# Reading a nanobody interface on a PIN domain, mutation by mutation

The target is a bacterial PIN domain-containing protein. The site is a patch of helices and loops that mixes hydrophobic, polar and acidic side chains. All structures and binding verdicts here come from computation, not from experiment.

Target sequence: MKRYLLDTHLIYWWMTADTRLGKATQEIIEQSEIVVSAASIWEMVLKNARGKLPLPPGTITEQFEAQDFVLLPILPRHIEAVRSLACAHADPFDRLLIAQSQDERLTLLTRDAAMLELRLDGVVKG

Starting nanobody: QVQLVESGGGSVQAGGSLRLSCAASGRGSKFYTMAWFRQAPGKERENVAVIDYNGDVTYYAESVKGRFTISRDNAKNTVYLQMNSLKPEDTAVYYCAAGYFYPLNPTSPSGYAYWGQGTQVTVSS

Here is the predicted structure of the unmutated complex.
Amino acid sequence: MKRYLLDTHLIYWWMTADTRLGKATQEIIEQSEIVVSAASIWEMVLKNARGKLPLPPGTITEQFEAQDFVLLPILPRHIEAVRSLACAHADPFDRLLIAQSQDERLTLLTRDAAMLELRLDGVVKG
Amino acid sequence: QVQLVESGGGSVQAGGSLRLSCAASGRGSKFYTMAWFRQAPGKERENVAVIDYNGDVTYYAESVKGRFTISRDNAKNTVYLQMNSLKPEDTAVYYCAAGYFYPLNPTSPSGYAYWGQGTQVTVSS
Repeated sequence: MKRYLLDTHLIYWWMTADTRLGKATQEIIEQSEIVVSAASIWEMVLKNARGKLPLPPGTITEQFEAQDFVLLPILPRHIEAVRSLACAHADPFDRLLIAQSQDERLTLLTRDAAMLELRLDGVVKG
Repeated sequence: QVQLVESGGGSVQAGGSLRLSCAASGRGSKFYTMAWFRQAPGKERENVAVIDYNGDVTYYAESVKGRFTISRDNAKNTVYLQMNSLKPEDTAVYYCAAGYFYPLNPTSPSGYAYWGQGTQVTVSS
């Protein structure tokens, strides 16, 4: 069974039933072990605080756990791994997700064109 | 494949009771939010009740408040609608709906990714 780390937008679209996710990506998520990084949760919280991303009431981490998604904490080794990334254009959250995916041997699933244009092994279009 | 299957519909006289069940099955069928909707002939689908994963009821339609009770059994992956004191106005097809997230607009059909086929409830005078 493949293990996927999802980027923040895919997580949000899945959780809100947004049709932008598409059937192909929906099937991948349904058939795979899904990992959600604390980095994505942090990004969503920050965007919500700035009025850029609506979030439902209550604790959203419980909603991920209810689906048997694996919550991945941010560890010091993940942060240190960011220093070794040879990519100049990724934002801090994207960089941390990439570093975590490499350290944890996960495939990072994303629809972000900027992340895909880095052409990194283990970063695939979802 | 995720499936939602309703059961328990049927015909009953006004003042009677029915219990609807909706069993969720398949991989990824542990839903945070479950809801009942209904659609009477010629009318729009309307939300009846919403329940979250913790068993907290977050919505009842005003027209059913005090008469209907939504509940869930997470071990059986099933949501229920106990319908008491039924009125002819409750006649509709009842649909089970589910979402992985608590939707921003829980009374809107667009907040739910998965739907059952529906079960008919008919209340005669």

Residues are numbered sequentially along each chain, without an antibody numbering scheme. The nanobody's binding loops are CDR1, CDR2 and CDR3. Each round mutates the current lead, initially the starting nanobody, and is compared with it. Residues belong to the nanobody unless marked as the target's.

## Round 1: phenylalanine in place of Tyr112

What does removing this CDR3 hydroxyl do?

Prediction: The mutation is harmless, ranking about level, and the current lead stays. Tyr112 only grazes target Ala17, so its hydroxyl may matter little, though the variant's placement is too uncertain to tell.

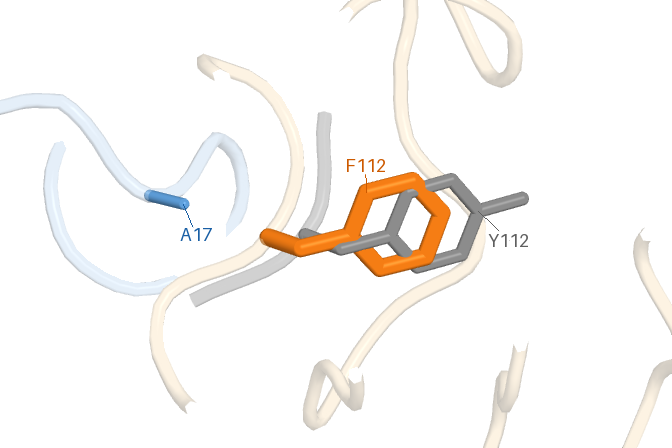
Phenylalanine in place of Tyr112 near target Ala17, with old side chains gray, new ones orange and target residues blue. In every panel, a dashed line is a polar contact in that particular model; the text goes by what most predictions agree on, which may be fewer bonds.

## Round 2: arginine in place of Lys30, phenylalanine in place of Tyr100, alanine in place of Tyr102

How do one CDR1 and two CDR3 mutations fare together?

Prediction: The trio ranks higher and becomes the current lead. Phe100 still rests against target Trp14 and Gln67. Ala102 loses target Pro56 but keeps Pro57. Both retain their backbone hydrogen bonds, to target Gln67 and Gln63 respectively, which need no particular side chain.

Arg30 gives up lysine's salt bridge to target Asp68 and merely brushes Ala66 and Gln67. Elsewhere, Tyr114 gains packing against target Glu30, while Arg27 loses it and Tyr53 leaves target Ala66. These contacts do not explain the gain, and no single mutation can claim it.

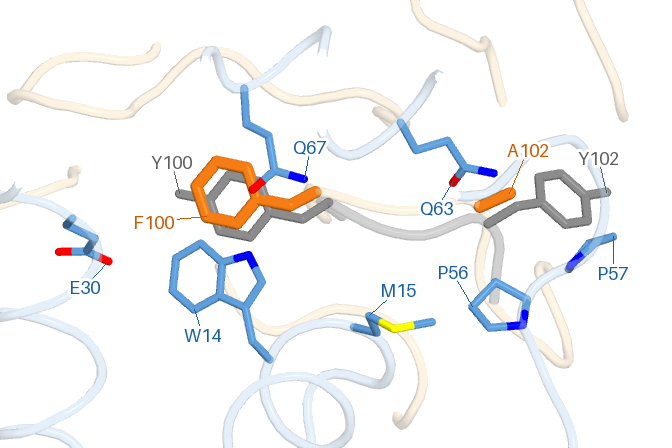
Phenylalanine in place of Tyr100 and alanine in place of Tyr102, with target Trp14, Pro57, Gln63 and Gln67.

## Round 3: leucine in place of Phe101, isoleucine in place of Leu104

What happens when CDR3 trades hydrophobic side chains for others?

Prediction: The pair is very harmful. Phe101 nestles among target Trp14, Met15, Pro56, Gln63, Phe64 and Gln67, while Leu104 covers target Pro54, Leu55 and Pro56. The variant has no dependable binding geometry. Shape probably matters alongside hydrophobicity, but either mutation could be responsible.

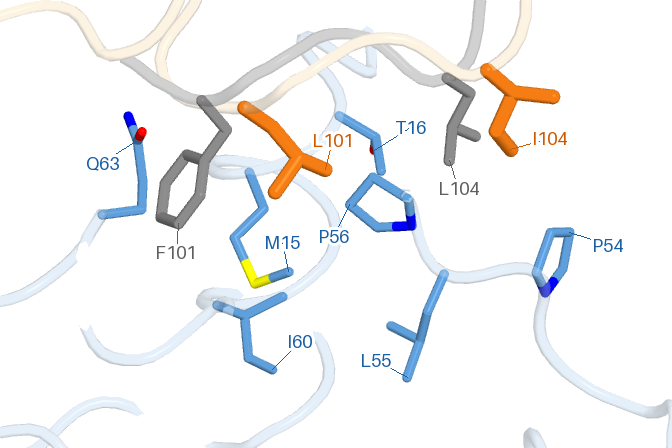
Leucine in place of Phe101 and isoleucine in place of Leu104, near target Met15, Pro54, Leu55 and Pro56.

## Round 4: leucine in place of Tyr32

How does an aliphatic side chain do at this CDR1 position?

Prediction: It ranks far lower. Tyr32 lies against target Gln63, and with leucine the complex cannot be placed reliably. The flat ring may support that contact or the neighbouring loops.

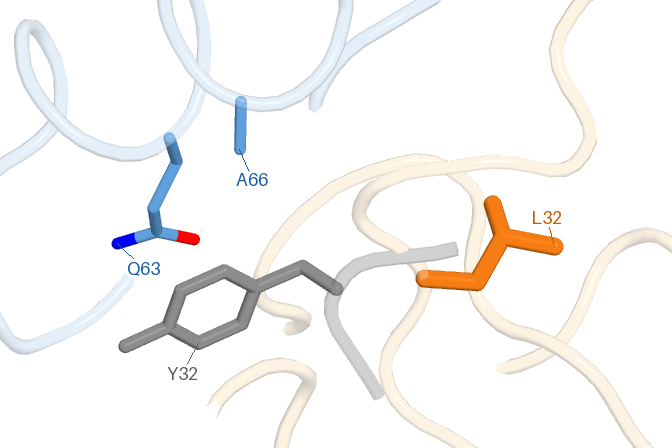
Leucine in place of Tyr32, overlaid on the earlier pose beside target Gln63 and Ala66.

## Round 5: asparagine in place of Arg30, glutamate in place of Tyr112, aspartate in place of Tyr114

What follows from making the nanobody more negative?

Prediction: The combination is severely harmful. Arg30 and Tyr112 touch the target only lightly, but Tyr114, in CDR3, lies against target Gln26 and Glu30 and hydrogen-bonds to the latter. Aspartate there could repel the glutamate, though no trustworthy pose shows this.

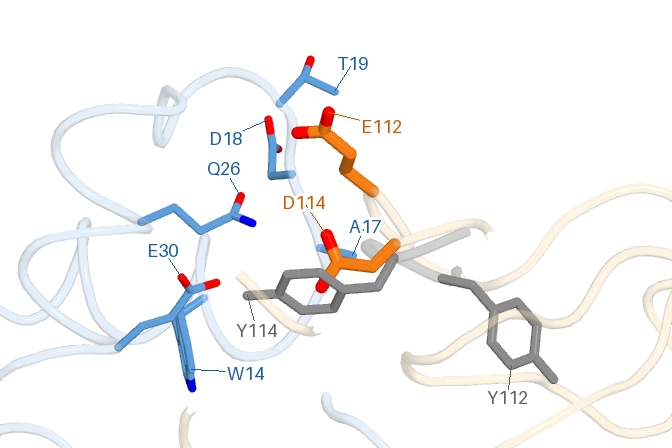
Aspartate in place of Tyr114 and glutamate in place of Tyr112, overlaid on the earlier pose near target Ala17, Gln26 and Glu30.

## Round 6: isoleucine in place of Gly99

What does adding a side chain early in CDR3 do?

Prediction: The mutation is strongly helpful and gives the new current lead. Glycine makes no lasting contact, whereas Ile99 presses against target Ala17. Arg30 also settles against target Gln67, while Phe101 loses target Pro56. Isoleucine plausibly fills empty space beside a small nonpolar residue and may stiffen the loop.

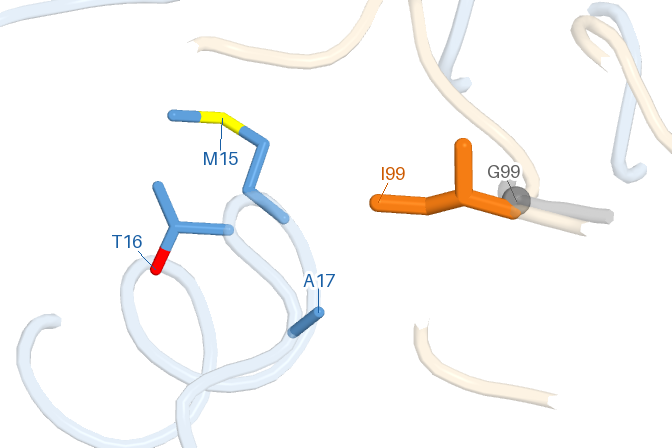
Isoleucine in place of Gly99, beside target Met15, Thr16 and Ala17.

## Round 7: tyrosine in place of Phe101

How is a hydroxyl received on this ring?

Prediction: The design drops far down the ranking. Phe101 sits among target Trp14, Met15, Gln63, Phe64 and Gln67, and the tyrosine variant finds no convincing pose. This largely hydrophobic pocket probably lacks room or a partner for the hydroxyl.

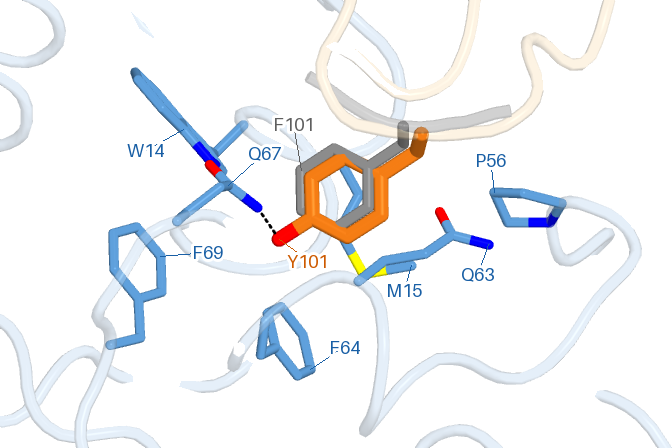
Tyrosine in place of Phe101, among target Trp14, Met15, Gln63, Phe64 and Gln67.

## Round 8: serine in place of Arg30, proline in place of Phe100

What comes of two smaller side chains?

Prediction: Together they are very harmful. In the current lead, Arg30 touches target Gln67 and forms a salt bridge with Asp68; serine does neither. Pro100 keeps target Trp14 and makes a backbone hydrogen bond to Gln67, but both it and Phe101 lose their packing against that glutamine. A new hydrogen bond from Tyr114 to target Gln26 apparently cannot compensate.

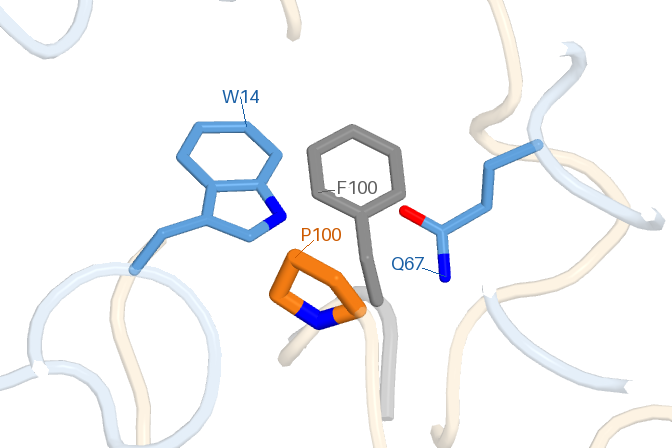
Proline in place of Phe100, with target Trp14 and Gln67.

## Round 9: asparagine in place of Leu104

How does a polar residue of similar size compare?

Prediction: Asparagine ranks much lower. Leu104 covers target Thr16, Pro54, Leu55 and Pro56, while Asn104 just skims Thr16. The nanobody shifts: Phe101 gains target Pro56 and Ile60, but it and Arg30 leave target Gln67, and framework Val2 leaves target Glu30. An amide seems poorly suited to this nonpolar patch.

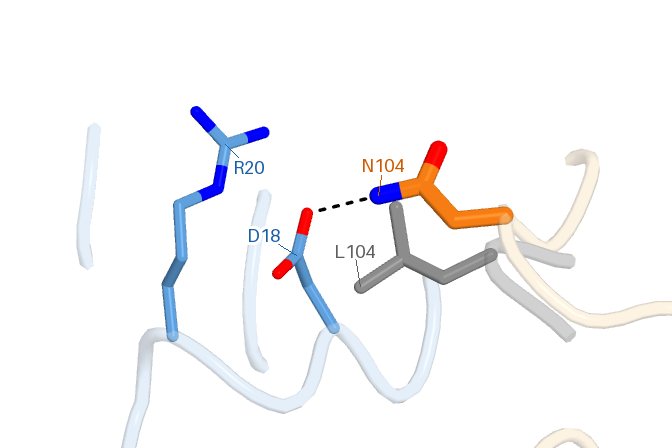
Asparagine in place of Leu104, with the old binder overlaid on the new pose near target Asp18 and Arg20.

## Round 10: serine in place of Gly111, phenylalanine in place of Tyr114

What if CDR3 gains one hydroxyl and loses another?

Prediction: The exchange is markedly harmful. Gly111 lies at the edge of target Ala17, and the variant's geometry is unresolved. Phenylalanine cannot make Tyr114's hydrogen bond to target Glu30, although serine might also disturb the loop.

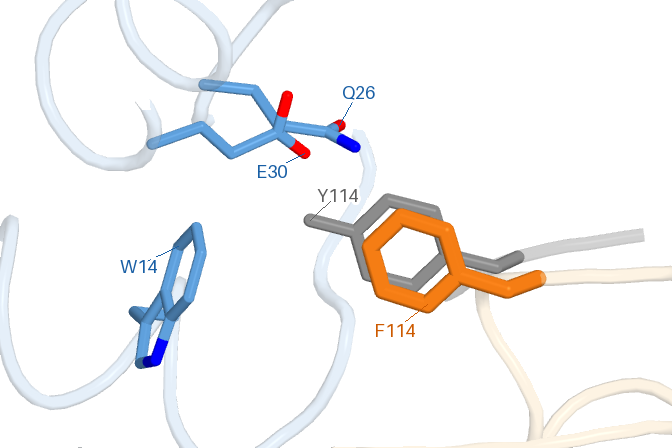
Phenylalanine in place of Tyr114, near target Trp14, Gln26 and Glu30.

## Round 11: lysine in place of Arg30, asparagine in place of Tyr114

How does the starting lysine fare alongside a small amide?

Prediction: This pair ranks far lower. No reliable pose emerges. Lysine preserves the charge facing target Asp68, so the likelier cause is losing the ring against target Gln26 and Glu30.

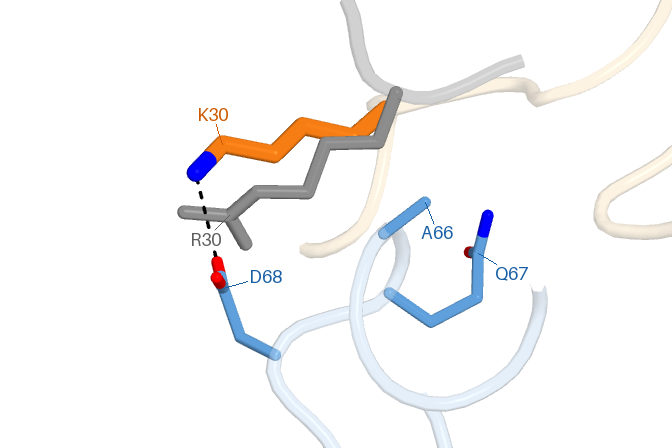
Lysine in place of Arg30, near target Ala66, Gln67 and Asp68.

## Round 12: histidine in place of Arg30, aspartate in place of Ser110, arginine in place of Tyr114

What does rearranging the charges do?

Prediction: The set is very harmful. Arg114 forms a salt bridge with target Glu30 but loses tyrosine's packing, and His30 loses the bridge to target Asp68. In CDR3, Ser110 grazes target Thr16 and Ala17, aspartate only Ala17. The pose moves, parting Val2 and Arg27 from target Glu30 and Phe101 from target Gln67. One new charge pair seems too little to offset this.

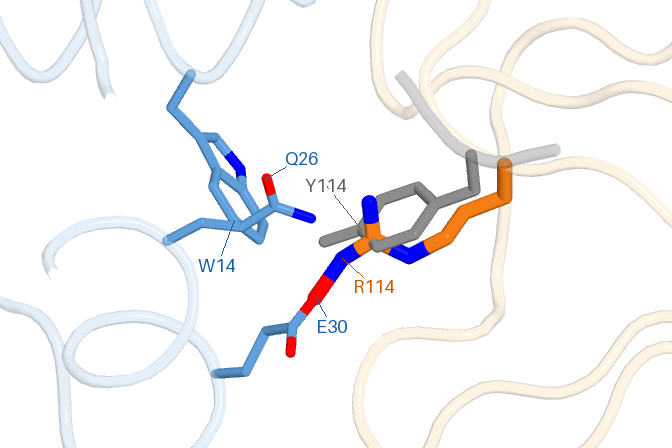
Arginine in place of Tyr114, near target Trp14, Gln26 and Glu30.

## Round 13: isoleucine in place of Leu104, serine in place of Gly111, histidine in place of Tyr114

How do these three CDR3 mutations add up?

Prediction: The variant falls well behind the current lead, ranking far lower. Ile104 keeps target Pro54 and Leu55 but loses Thr16 and Pro56, while Ser111 only brushes target Thr16 and Ala17. His114 hydrogen-bonds to target Glu30 without tyrosine's packing. Arg27 loses its backbone partner at target Glu30, and Arg30 leaves target Gln67. The losses probably accumulate.

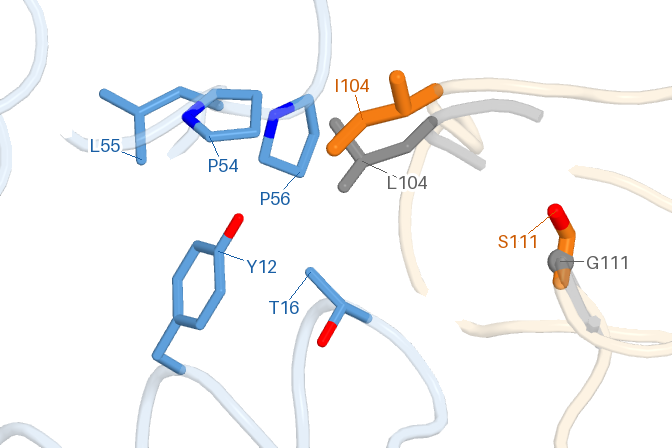
Isoleucine in place of Leu104 and serine in place of Gly111, near target Thr16, Pro54, Leu55 and Pro56.

## Round 14: aspartate in place of Phe100, tyrosine in place of Leu104, aspartate in place of Gly111

What do two acids and a new ring bring to CDR3?

Prediction: They are strongly harmful. The variant cannot be positioned with confidence. Aspartate could sacrifice Phe100's packing against target Trp14, and tyrosine could crowd the target's Pro54 to Pro56 loop, but neither is tested alone.

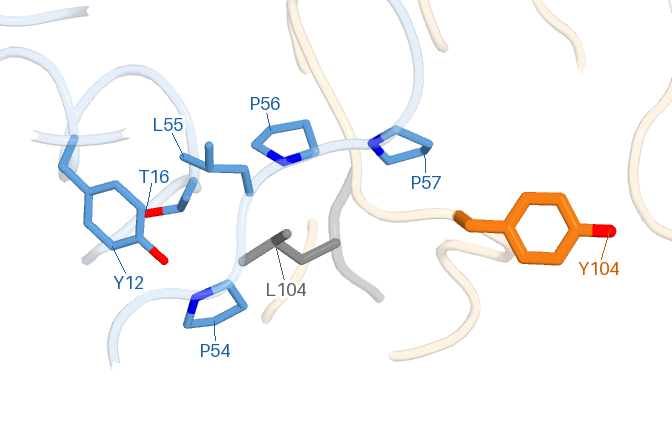
Tyrosine in place of Leu104, overlaid on the earlier pose near target Thr16, Pro54, Leu55 and Pro56.

## Round 15: leucine in place of Ile99, histidine in place of Tyr114

How do an isomer and a smaller ring compare?

Prediction: They rank much lower. Leu99 still meets target Ala17. His114 hydrogen-bonds to target Gln26 and Glu30 but no longer packs against them, and Arg30 slips off target Gln67. Hydrogen bonds may not replace the broader ring, though leucine could share the blame.

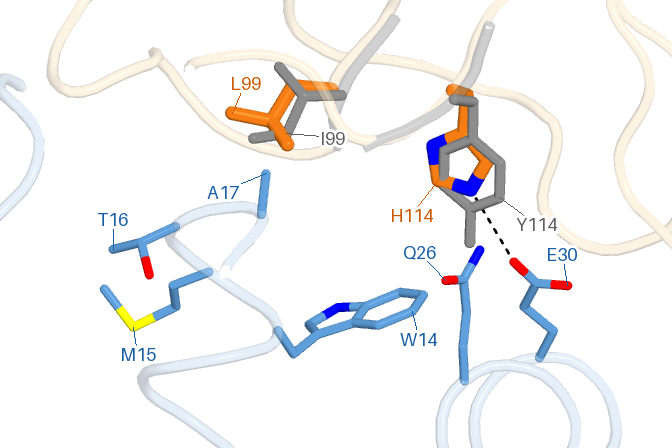
Histidine in place of Tyr114 and leucine in place of Ile99, near target Ala17, Gln26 and Glu30.

## Round 16: tryptophan in place of Tyr32, isoleucine in place of Phe101, tyrosine in place of Ser110

What results from redistributing the aromatic rings?

Prediction: The outcome is very harmful. No credible pose remains. Isoleucine may fit Phe101's pocket poorly, while larger rings could crowd target Gln63 at position 32, or target Thr16 and Ala17 at position 110.

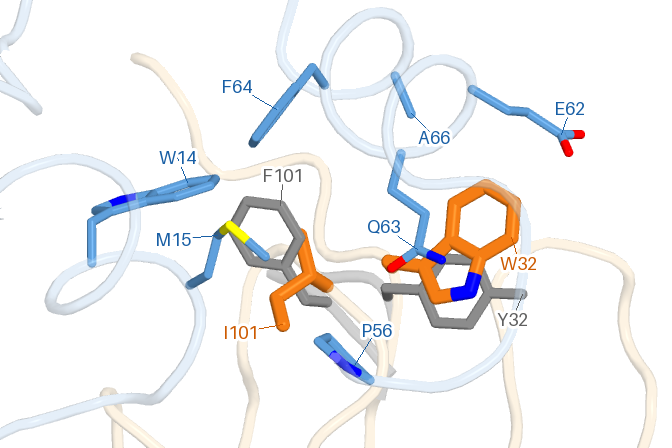
Isoleucine in place of Phe101 and tryptophan in place of Tyr32, near target Trp14, Met15, Gln63 and Phe64.

## Round 17: lysine in place of Arg30, arginine in place of Tyr53

How does the starting lysine fare alongside a CDR2 arginine?

Prediction: The pair is helpful and becomes the current lead. Lys30 keeps arginine's contact with target Gln67 and its salt bridge to Asp68. Tyr53 has no steady contact by now, and Arg53 only grazes target Ala66. Extra positive charge may suit this acidic target, but the contacts neither explain the gain nor assign it.

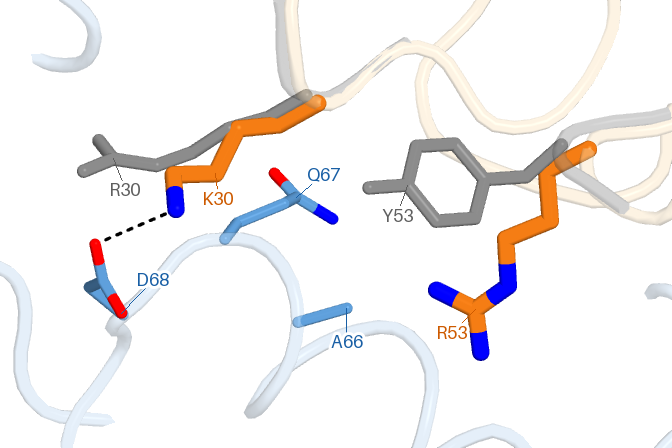
Lysine in place of Arg30 and arginine in place of Tyr53, near target Ala66, Gln67 and Asp68.

## The resulting design

Round 17 gives the best design, which ranks far above the start and has a confidently predicted interface. It carries Arg53, Ile99, Phe100 and Ala102, with Lys30 restored.

Final nanobody: QVQLVESGGGSVQAGGSLRLSCAASGRGSKFYTMAWFRQAPGKERENVAVIDRNGDVTYYAESVKGRFTISRDNAKNTVYLQMNSLKPEDTAVYYCAAIFFAPLNPTSPSGYAYWGQGTQVTVSS

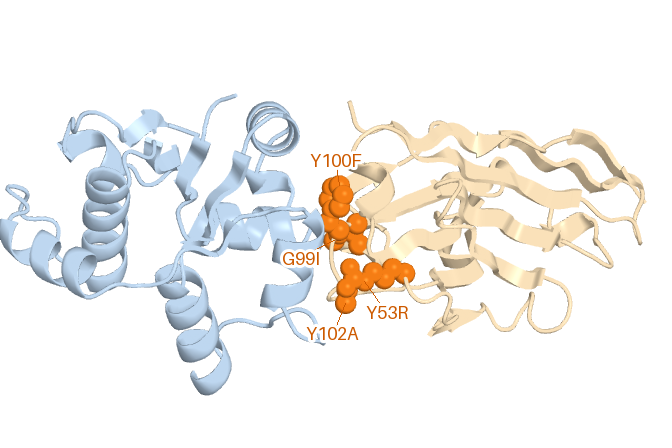
The final complex, with the target pale blue, the nanobody pale orange and side chains that differ from the start as orange spheres.

## What this target wants

The predictions favor a hydrophobic CDR3: isoleucine at 99 against target Ala17, phenylalanine at 100 against target Trp14 and Gln67, phenylalanine at 101 in the pocket lined by target Trp14, Met15 and Phe64, and leucine at 104 across target Pro54 to Pro56. Alanine suffices at 102, where the backbone bonds to target Gln63.

Around this core, they favor tyrosine at 32 against target Gln63, lysine or arginine at 30 facing target Asp68, and Arg27 bonding to the target backbone around Glu30. Tyrosine at 114 supplies both packing and a hydrogen bond to target Glu30; every variant replacing it ranks far lower, though always with other mutations present.

The clearest things to avoid, each predicted to be very harmful alone, are tyrosine at 101, asparagine at 104 and leucine at 32.